# Reading a nanobody interface: side-chain swaps against a Moraxella plasmid stabilization protein

The target was a plasmid stabilization protein from Moraxella, possibly just one domain of it, and the binder was a 114-residue nanobody (VHH). All structures and binding effects described here came from computation, and none was measured at the bench.

Target sequence: MNNITYTVVYEPRVLDALTEISFYYAEKGGQELADKMFDNIVMQLDKLEFMPFGCQKTDFCEDIRRMVIKTPPYLAYYTVVETQVRILELIHASKDQDLIRQKYENF

Starting nanobody: QVQLQESGGGLVQAGGSLRLSCAASGSTSGIAAMGWYRQAPGKQREFVAISLPKYLFYAGSVKGRFTISRDNAKNTVYLQMNSLEPEDTAVYYCNVRKPSGDYWGQGTQVTVSA

This is the structural model for those sequences.
């Protein structure tokens, strides 16, 4: 909005999640499917370089926002600090989100 | 089994550069990710950079200074480290990820003197 460009940075646990997602889809439908699903996730997260405040804040922490990724069905939790967008968590949409609440309620 | 051979570490003055290499051999089919981690004395091992088939990711502390690259024909990953500072002093470990598990090198020492 203020002609500021943000840099998206991934927490290591998110990189672990991305590799597990890639392995999962490669097993389900081969490397081409895995690449497509991975590309879709990264393309959604890259939008945060330009519009990091477009996703709703979580109800448990004002500084943490949640992006819904439809295909594949994942939730990305992130925070914005100065000019960095820090991706904190990437979890399957079917997982119980109370664990994320507990982890970050005192963030 | 994947065997990892790291090289390129050493002593360098602040502001200098080093290039690390890690060659994978053995059961190299199915390697999805190759990357670098580091561990300074008394600290936990931390992520530095990772190369996936289409994507490169960096720790915030090294982004812009370090460049990861990969030669798939040689199953080799490289880390070009520029603008080194004493805080970069650590043992650097190569990591390879397959569905069967993670594989680690024995590490190469990088020491950056003031």
């Amino acid at each position: 909005m203020n002609n500021i460009t943000y840099t998206v940075v991934y927490e290591p646990r998110v990189l672990d999640a991305l590799t597990e997602i890639s392995f999962y889809y490669a097993e389900k439908g081969g490397q081409e499917l895995a690449d497509k699903m991975f590309d879709n996730i990264v393309m959604q997260l890259d939008k945060l370089e330009f519009m990091p405040f477009g996703c709703q804040k979580t109800d448990f922490c004002e500084d943490i926002r949640r992006m819904v990724i439809k295909t594949p069905p994942y939730l990305a939790y992130y925070t914005v600090v100065e000019t960095q967008v820090r991706i904190l968590e990437l979890i399957h949409a079917s997982k119980d989100q109370d664990l994320i609440r507990q982890k970050y309620e005192n963030f | 089994q994947v065997q990892l051979q790291e090289s390129g570490g050493g002593l360098v003055q602040a502001g200098g550069s080093l290039r690390l290499s890690c060659a994978a051999s053995g059961s190299t089919s199915g390697i999805a990710a190759m990357g670098w981690y580091r561990q300074a004395p008394g600290k936990q091992r931390e992520f530095v950079a990772i190369s996936l088939p289409k994507y490169l990711f960096y720790a915030g502390s090294v982004k812009g200074r370090f460049t990861i690259s990969r030669d798939n024909a040689k199953n080799t990953v490289y880390l070009q480290m520029n603008s080194l500072e004493p805080e970069d002093t650590a043992v650097y470990y190569c990591n390879v990820r397959k569905p069967s598990g993670d594989y680690w090198g024995q590490g190469t020492q990088v020491t950056v003197s003031a």

Residues are numbered sequentially along each chain, not by an antibody numbering scheme.

The starting design sat against a mostly helical face of the target. In the binder's CDR2 loop, L52, Y55 and F57 gathered around target F38, while K54 formed a salt bridge with target D39. The binder's framework residue F47 rested on target P12 and L15. Its A32 (CDR1) and P99 (CDR3) both met target F23, and its R97 (CDR3) paired with target D16.

Each mutant was made from, and compared with, the best design so far, called the template. At first this was the starting design.

## 1. F57Y

F57Y, in CDR2, was predicted to diminish binding severely. The template's phenylalanine lay against target Y10, L15 and F38, whereas the mutant could not be placed on the target reliably. Tyrosine adds only a hydroxyl, but burying that group without a hydrogen-bond partner is costly. This hydrophobic patch probably suited a wholly nonpolar ring.

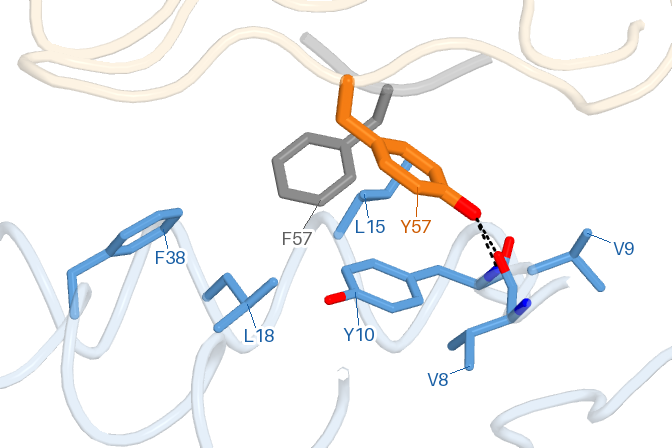
F57Y near target V8, V9, Y10, L15, L18 and F38, with the old side chain in gray, the new one in orange and target residues in blue. Throughout, dashed lines are the polar contacts of just the one model drawn; the text counts only contacts that most of the models share.

## 2. Y55L

With Y55L, also in CDR2, the modelled interaction became much weaker. The tyrosine had done two jobs, covering target F38, D39 and V42 and hydrogen bonding to D39. No trustworthy binding mode emerged for the mutant. Leucine lacks both the flat ring and the hydroxyl, and either loss could have mattered.

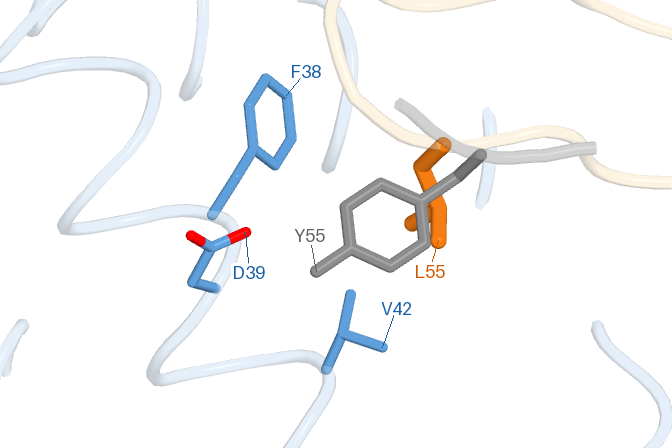
Y55L beside target F38, D39 and V42.

## 3. D102E

The CDR3 swap D102E was predicted to be tolerated, with no real gain or loss. Neither acid made lasting contact with the target, so lengthening the side chain by one methylene had little to act on. The template kept D102.

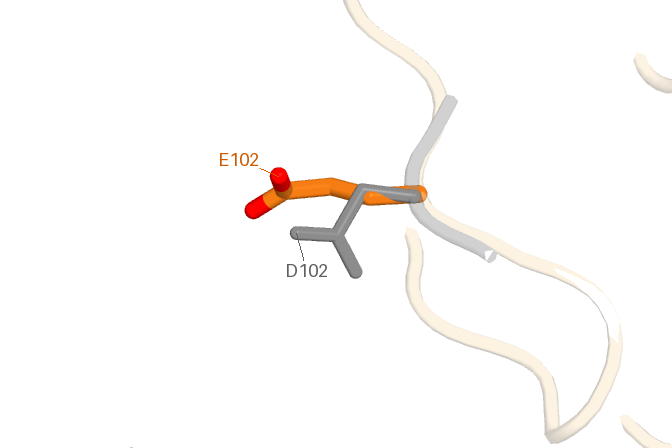
D102E, with no target residue near enough to be drawn.

## 4. L52I+F57Y+K98T

L52I+F57Y+K98T, spanning CDR2 and CDR3, underperformed badly in silico. In the template, L52 leaned on target F38, F57 occupied its hydrophobic patch, and K98 only grazed target F23. The mutant's position on the target was uncertain. Because F57Y alone had caused a similar drop, the result said little about the other two swaps.

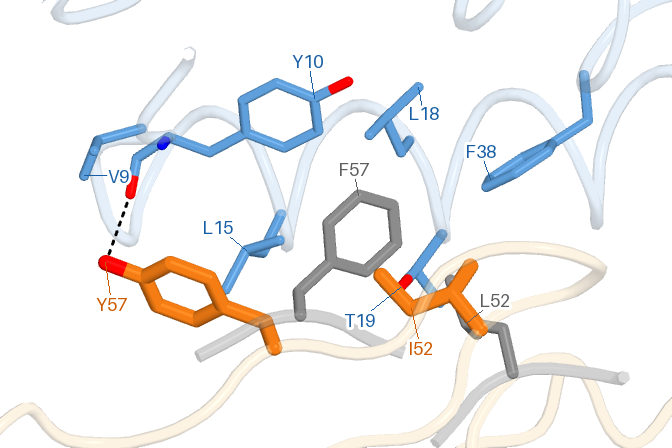
F57Y and L52I among target V9, Y10, L15, L18, T19 and F38.

## 5. I50A+L52N+K54R

Three CDR2 swaps, I50A+L52N+K54R, were together predicted to be highly damaging, and the model gave no dependable complex. Alanine shortened a side chain that had brushed target L15, and asparagine put a polar amide where leucine had met target F38. Arginine kept the charge of K54, which had touched target D35 and paired with D39, but changed its shape. Lost hydrophobic packing was a plausible cause, though no swap was isolated.

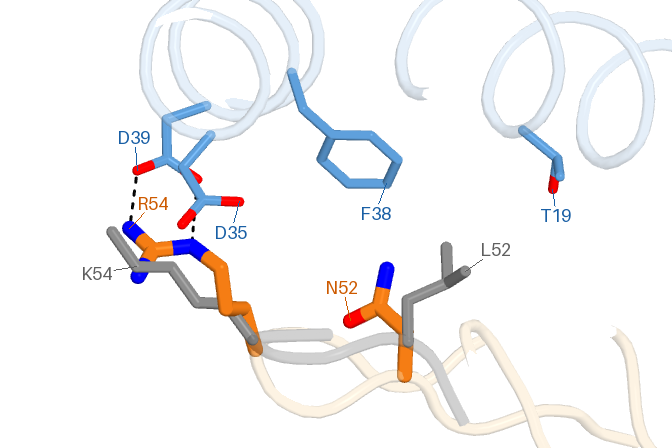
K54R and L52N near target T19, D35, F38 and D39.

## 6. Y55I

Y55I greatly weakened the modelled interaction. The tyrosine's contacts with target F38, D39 and V42 gave way to an unresolved binding mode. Like leucine, isoleucine is hydrophobic but cannot offer D39 a side-chain hydrogen bond. The two mutants together suggested that hydrophobicity alone was not enough here.

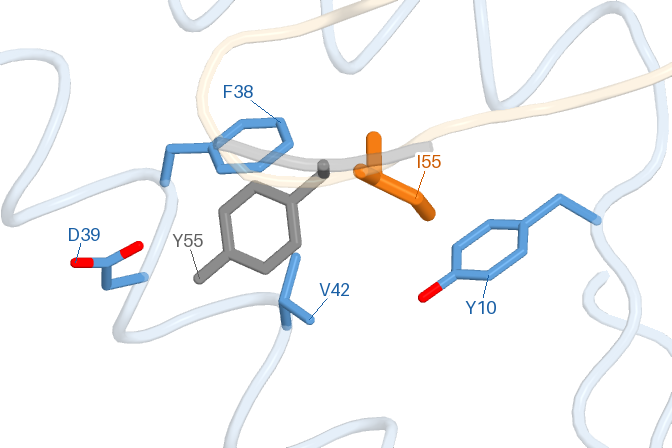
Y55I with target Y10, F38, D39 and V42.

## 7. L52V+Y55D+P99V

The combination L52V+Y55D+P99V fell far short of the template in silico and could not be docked convincingly. It shortened the binder's side chain against target F38 at position 52 and replaced the proline against target F23. It also exchanged Y55 for an acid that could repel target D39. Earlier mutants made the loss of Y55 the leading suspect, without clearing the other swaps.

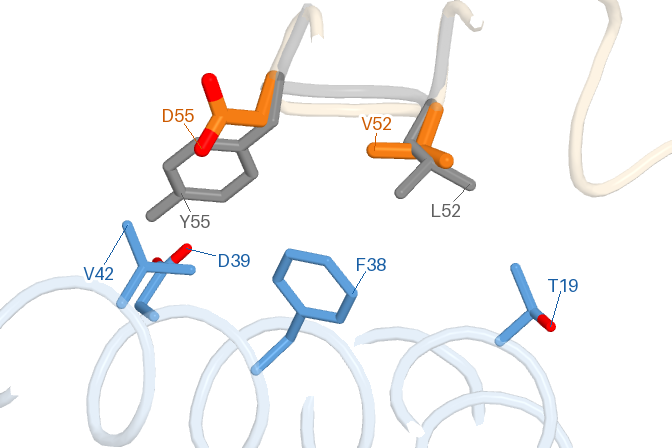
Y55D and L52V, laid onto the template's pose, near target T19, F38, D39 and V42.

## 8. K98I

K98I, in CDR3, left predicted binding essentially unchanged. Isoleucine, like lysine, only skimmed target F23. A hydrophobic side chain helps when it buries surface, and this one apparently buried little.

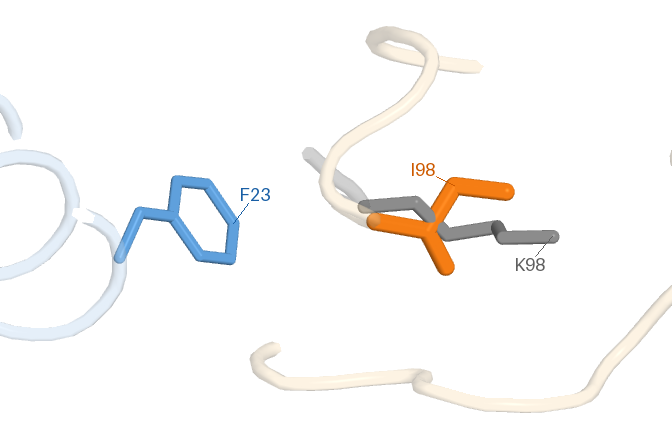
K98I next to target F23.

## 9. K98L

K98L performed on a par with the template in silico. Moving the branch point farther from the backbone did not turn the glancing contact with target F23 into close packing.

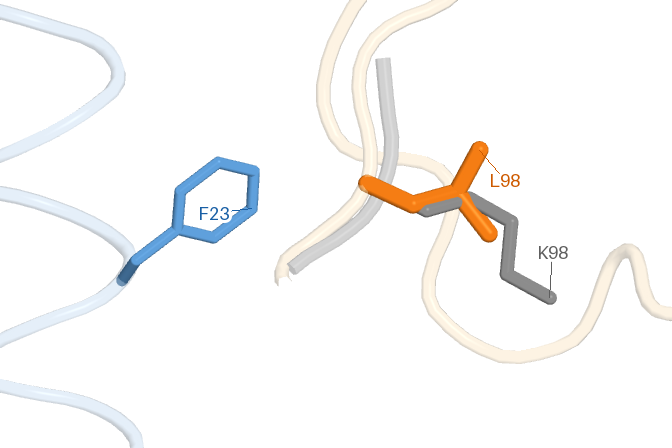
K98L next to target F23.

## 10. K98T

K98T was predicted to be neutral. The small, polar threonine kept the same marginal contact with target F23. Charged, hydrophobic and polar side chains had now behaved alike here, suggesting a peripheral position, and the template retained K98.

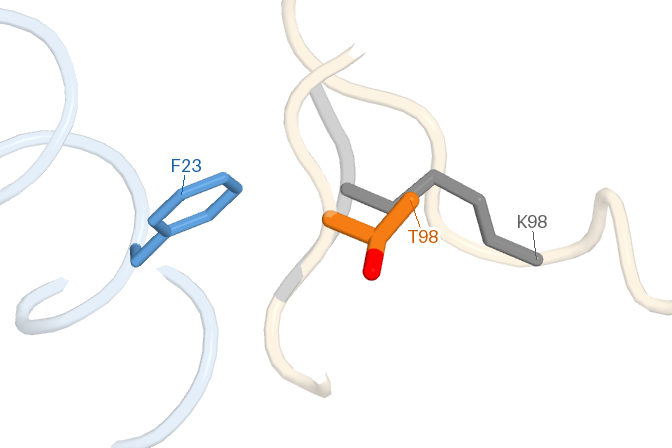
K98T next to target F23.

## 11. L52I

On its own, L52I was predicted to boost binding, and the mutant became the template. Leucine had engaged target F38, while isoleucine reached L15 and L18 as well. Elsewhere in the binder, I50 settled against target L15, F57 gained target L18, and framework K63 hydrogen bonded to the backbone of target V8.

The two residues are isomers, so the benefit probably came from shape: branching nearer the backbone seemed to fit this hydrophobic cluster better. In mutant 4, F57Y had likely masked that benefit.

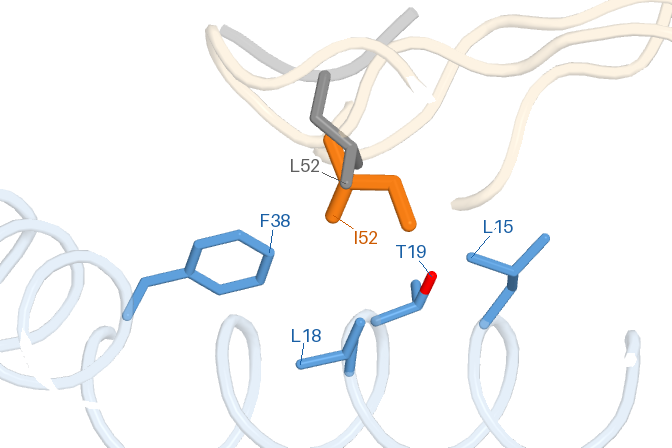
L52I among target L15, L18, T19 and F38.

## 12. I52T+R97F+K98S

I52T+R97F+K98S was predicted to be severely damaging, and no reliable placement was found. Threonine brought a hydroxyl to the spot where I52 had met target L15, L18 and F38. Phenylalanine removed the charge of R97, which had formed a salt bridge with target D16 and lain along T19. Either seemed a likelier cause than K98S, given how tolerant that position had been.

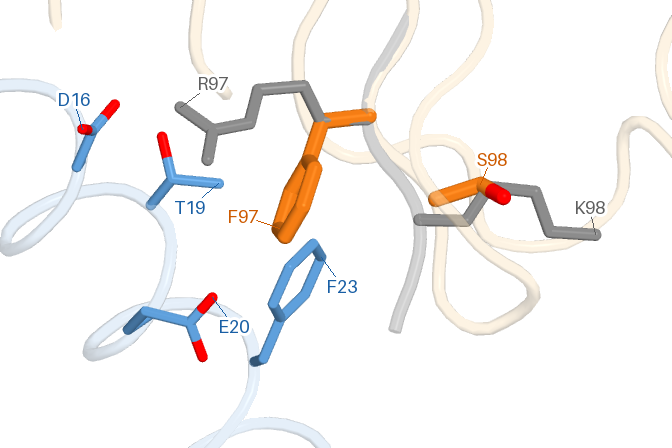
R97F and K98S, laid onto the template's pose, near target D16, T19, E20 and F23.

## 13. P99E

The modelled interaction got weaker with the CDR3 swap P99E. Glutamate preserved the contact with target F23 but brought a negative charge near target E27. Repulsion, or the loss of proline's rigidity, may have cost something in this template, which kept P99.

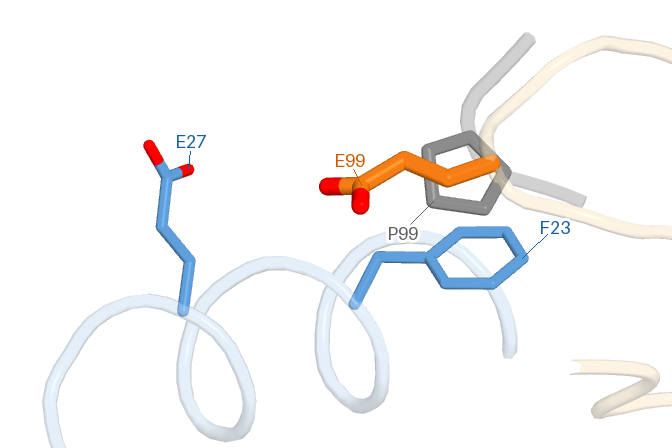
P99E beside target F23 and E27.

## 14. A33G+P53L+R97W

A33G+P53L+R97W, with one swap in each CDR, underperformed in silico. Glycine gave up alanine's faint contact with target T19. Leucine pressed against target S22 and F38, which proline had only brushed. Tryptophan covered target D16 and T19 but could not form arginine's salt bridge, and the hydrogen bond from binder K63 to target V8 also disappeared. The added packing may not have repaid the lost polar interactions, although the swaps could not be judged separately.

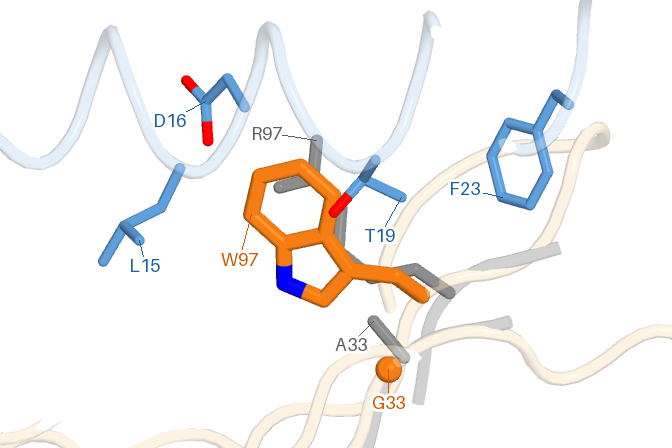
R97W and A33G near target L15, D16, T19 and F23.

## 15. G30M+I52Y+P53L

G30M+I52Y+P53L was predicted to diminish binding. In CDR1, methionine made no persistent contact where glycine had grazed target F23. L53 lay against target D35 and F38. Y52 kept target F38, gained T19 and hydrogen bonded to S22, but left L15 and L18.

The binder's I50 also lost target L15, and its F57 lost target L18. The bulkier residues may have disturbed the fit of CDR2, and a new hydrogen bond did not ensure a net gain.

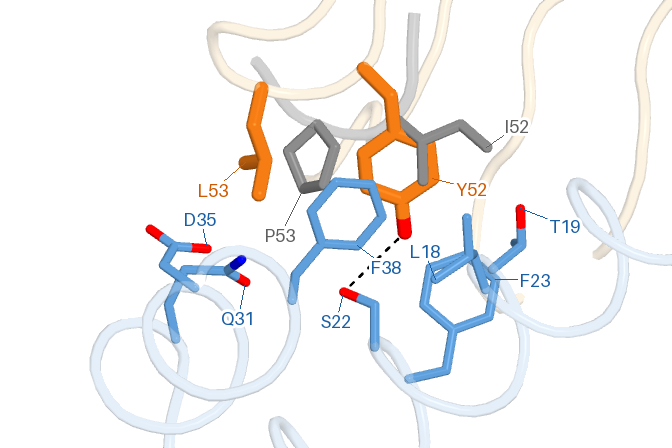
I52Y and P53L among target L18, T19, S22, F23, Q31, D35 and F38.

## 16. A32L

A32L, in CDR1, was predicted to be advantageous and was carried forward. Alanine had reached only target F23, whereas leucine spread across T19, S22 and F23, roughly one turn of helix. In exchange, binder I50 and I52 lost their packing against target L15, and binder F57 lost target L18. Covering more of the helix with a larger nonpolar side chain apparently outweighed those losses.

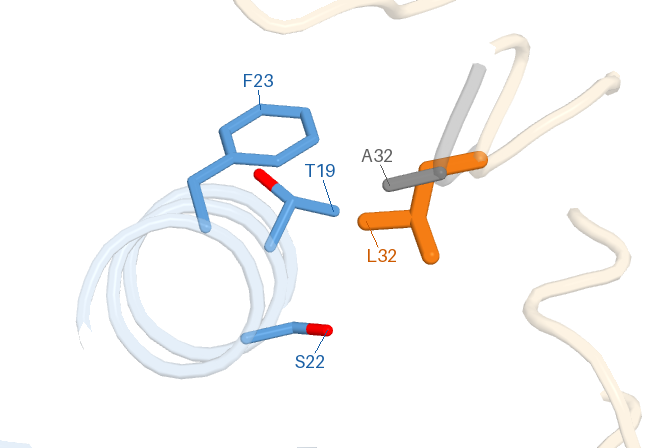
A32L beside target T19, S22 and F23.

## 17. A33G+P53A+P99E

A33G+P53A+P99E outperformed the template in silico and replaced it. Neither G33 nor A53 held a contact with the target, and E99 again lay on target F23, near the negative charge of E27. The gains appeared elsewhere: binder I52 recovered target L15, binder F57 recovered target L18, and binder R97 hydrogen bonded to the backbone of target L15.

Trimming a side chain and removing two prolines may have let the loops settle differently, but the contacts did not identify the responsible swap. P99E alone had been unfavorable in an earlier template, so it was either offset here or dependent on its surroundings.

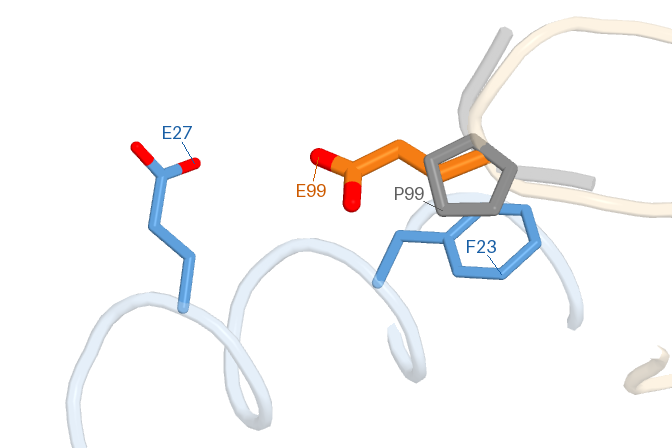
P99E beside target F23 and E27.

## 18. F57V

With F57V, the modelled interaction became far weaker, and the template was kept. Phenylalanine had spanned target Y10, L15, L18 and F38, while the valine mutant had no credible binding mode. Valine was probably too small to fill that space. Taken with F57Y, this pointed to a need for both size and nonpolar character.

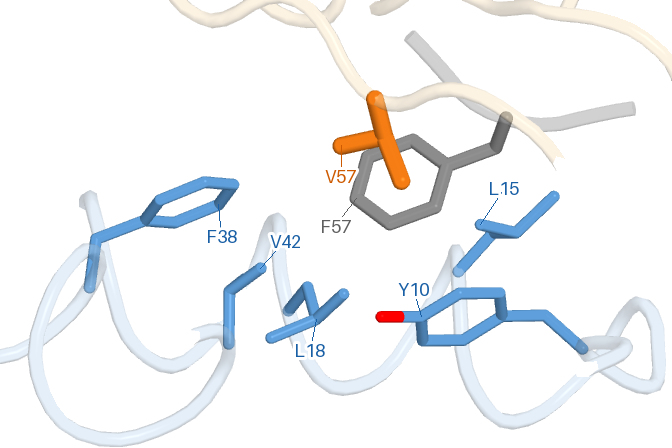
F57V among target Y10, L15, L18, F38 and V42.

## What the target wants from a binder

The best design was mutant 17, which differed from the start by A32L+A33G+L52I+P53A+P99E. It far outperformed the starting design in silico, and its interface was modelled with confidence.

Final nanobody: QVQLQESGGGLVQAGGSLRLSCAASGSTSGILGMGWYRQAPGKQREFVAISIAKYLFYAGSVKGRFTISRDNAKNTVYLQMNSLEPEDTAVYYCNVRKESGDYWGQGTQVTVSA

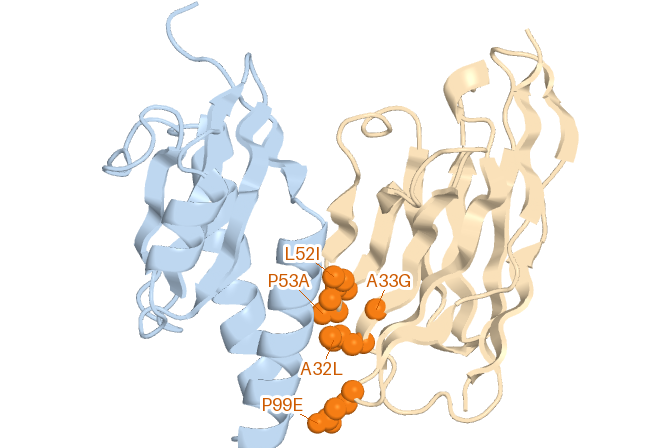
The final complex, with the target in pale blue, the binder in pale orange and side chains that differ from the start as orange spheres.

The predictions favored a closely fitted CDR2 over the target's hydrophobic patch of Y10, L15, L18 and F38. That meant phenylalanine at binder position 57, isoleucine at 52, and tyrosine at 55, whose ring covered target F38 and V42 and whose hydroxyl suited target D39. They also favored leucine at binder position 32, across target T19, S22 and F23.

Around this core, the best design kept positive charges opposite target acids, K54 against D39 and R97 against D16, though neither was tested alone. Framework F47 and K63, never swapped, added packing against target P12 and L15 and a hydrogen bond to the strand at target V8. Binder positions 98 and 102 tolerated the swaps made there singly, while G33, A53 and E99 were supported only as a set.

The predictions argued against adding a hydroxyl or shrinking the side chain at binder position 57, and against replacing Y55 with an aliphatic residue. More tentatively, since the evidence came from combined swaps, they disfavored smaller, polar or bulky residues at 52 and the loss of the charge at 97.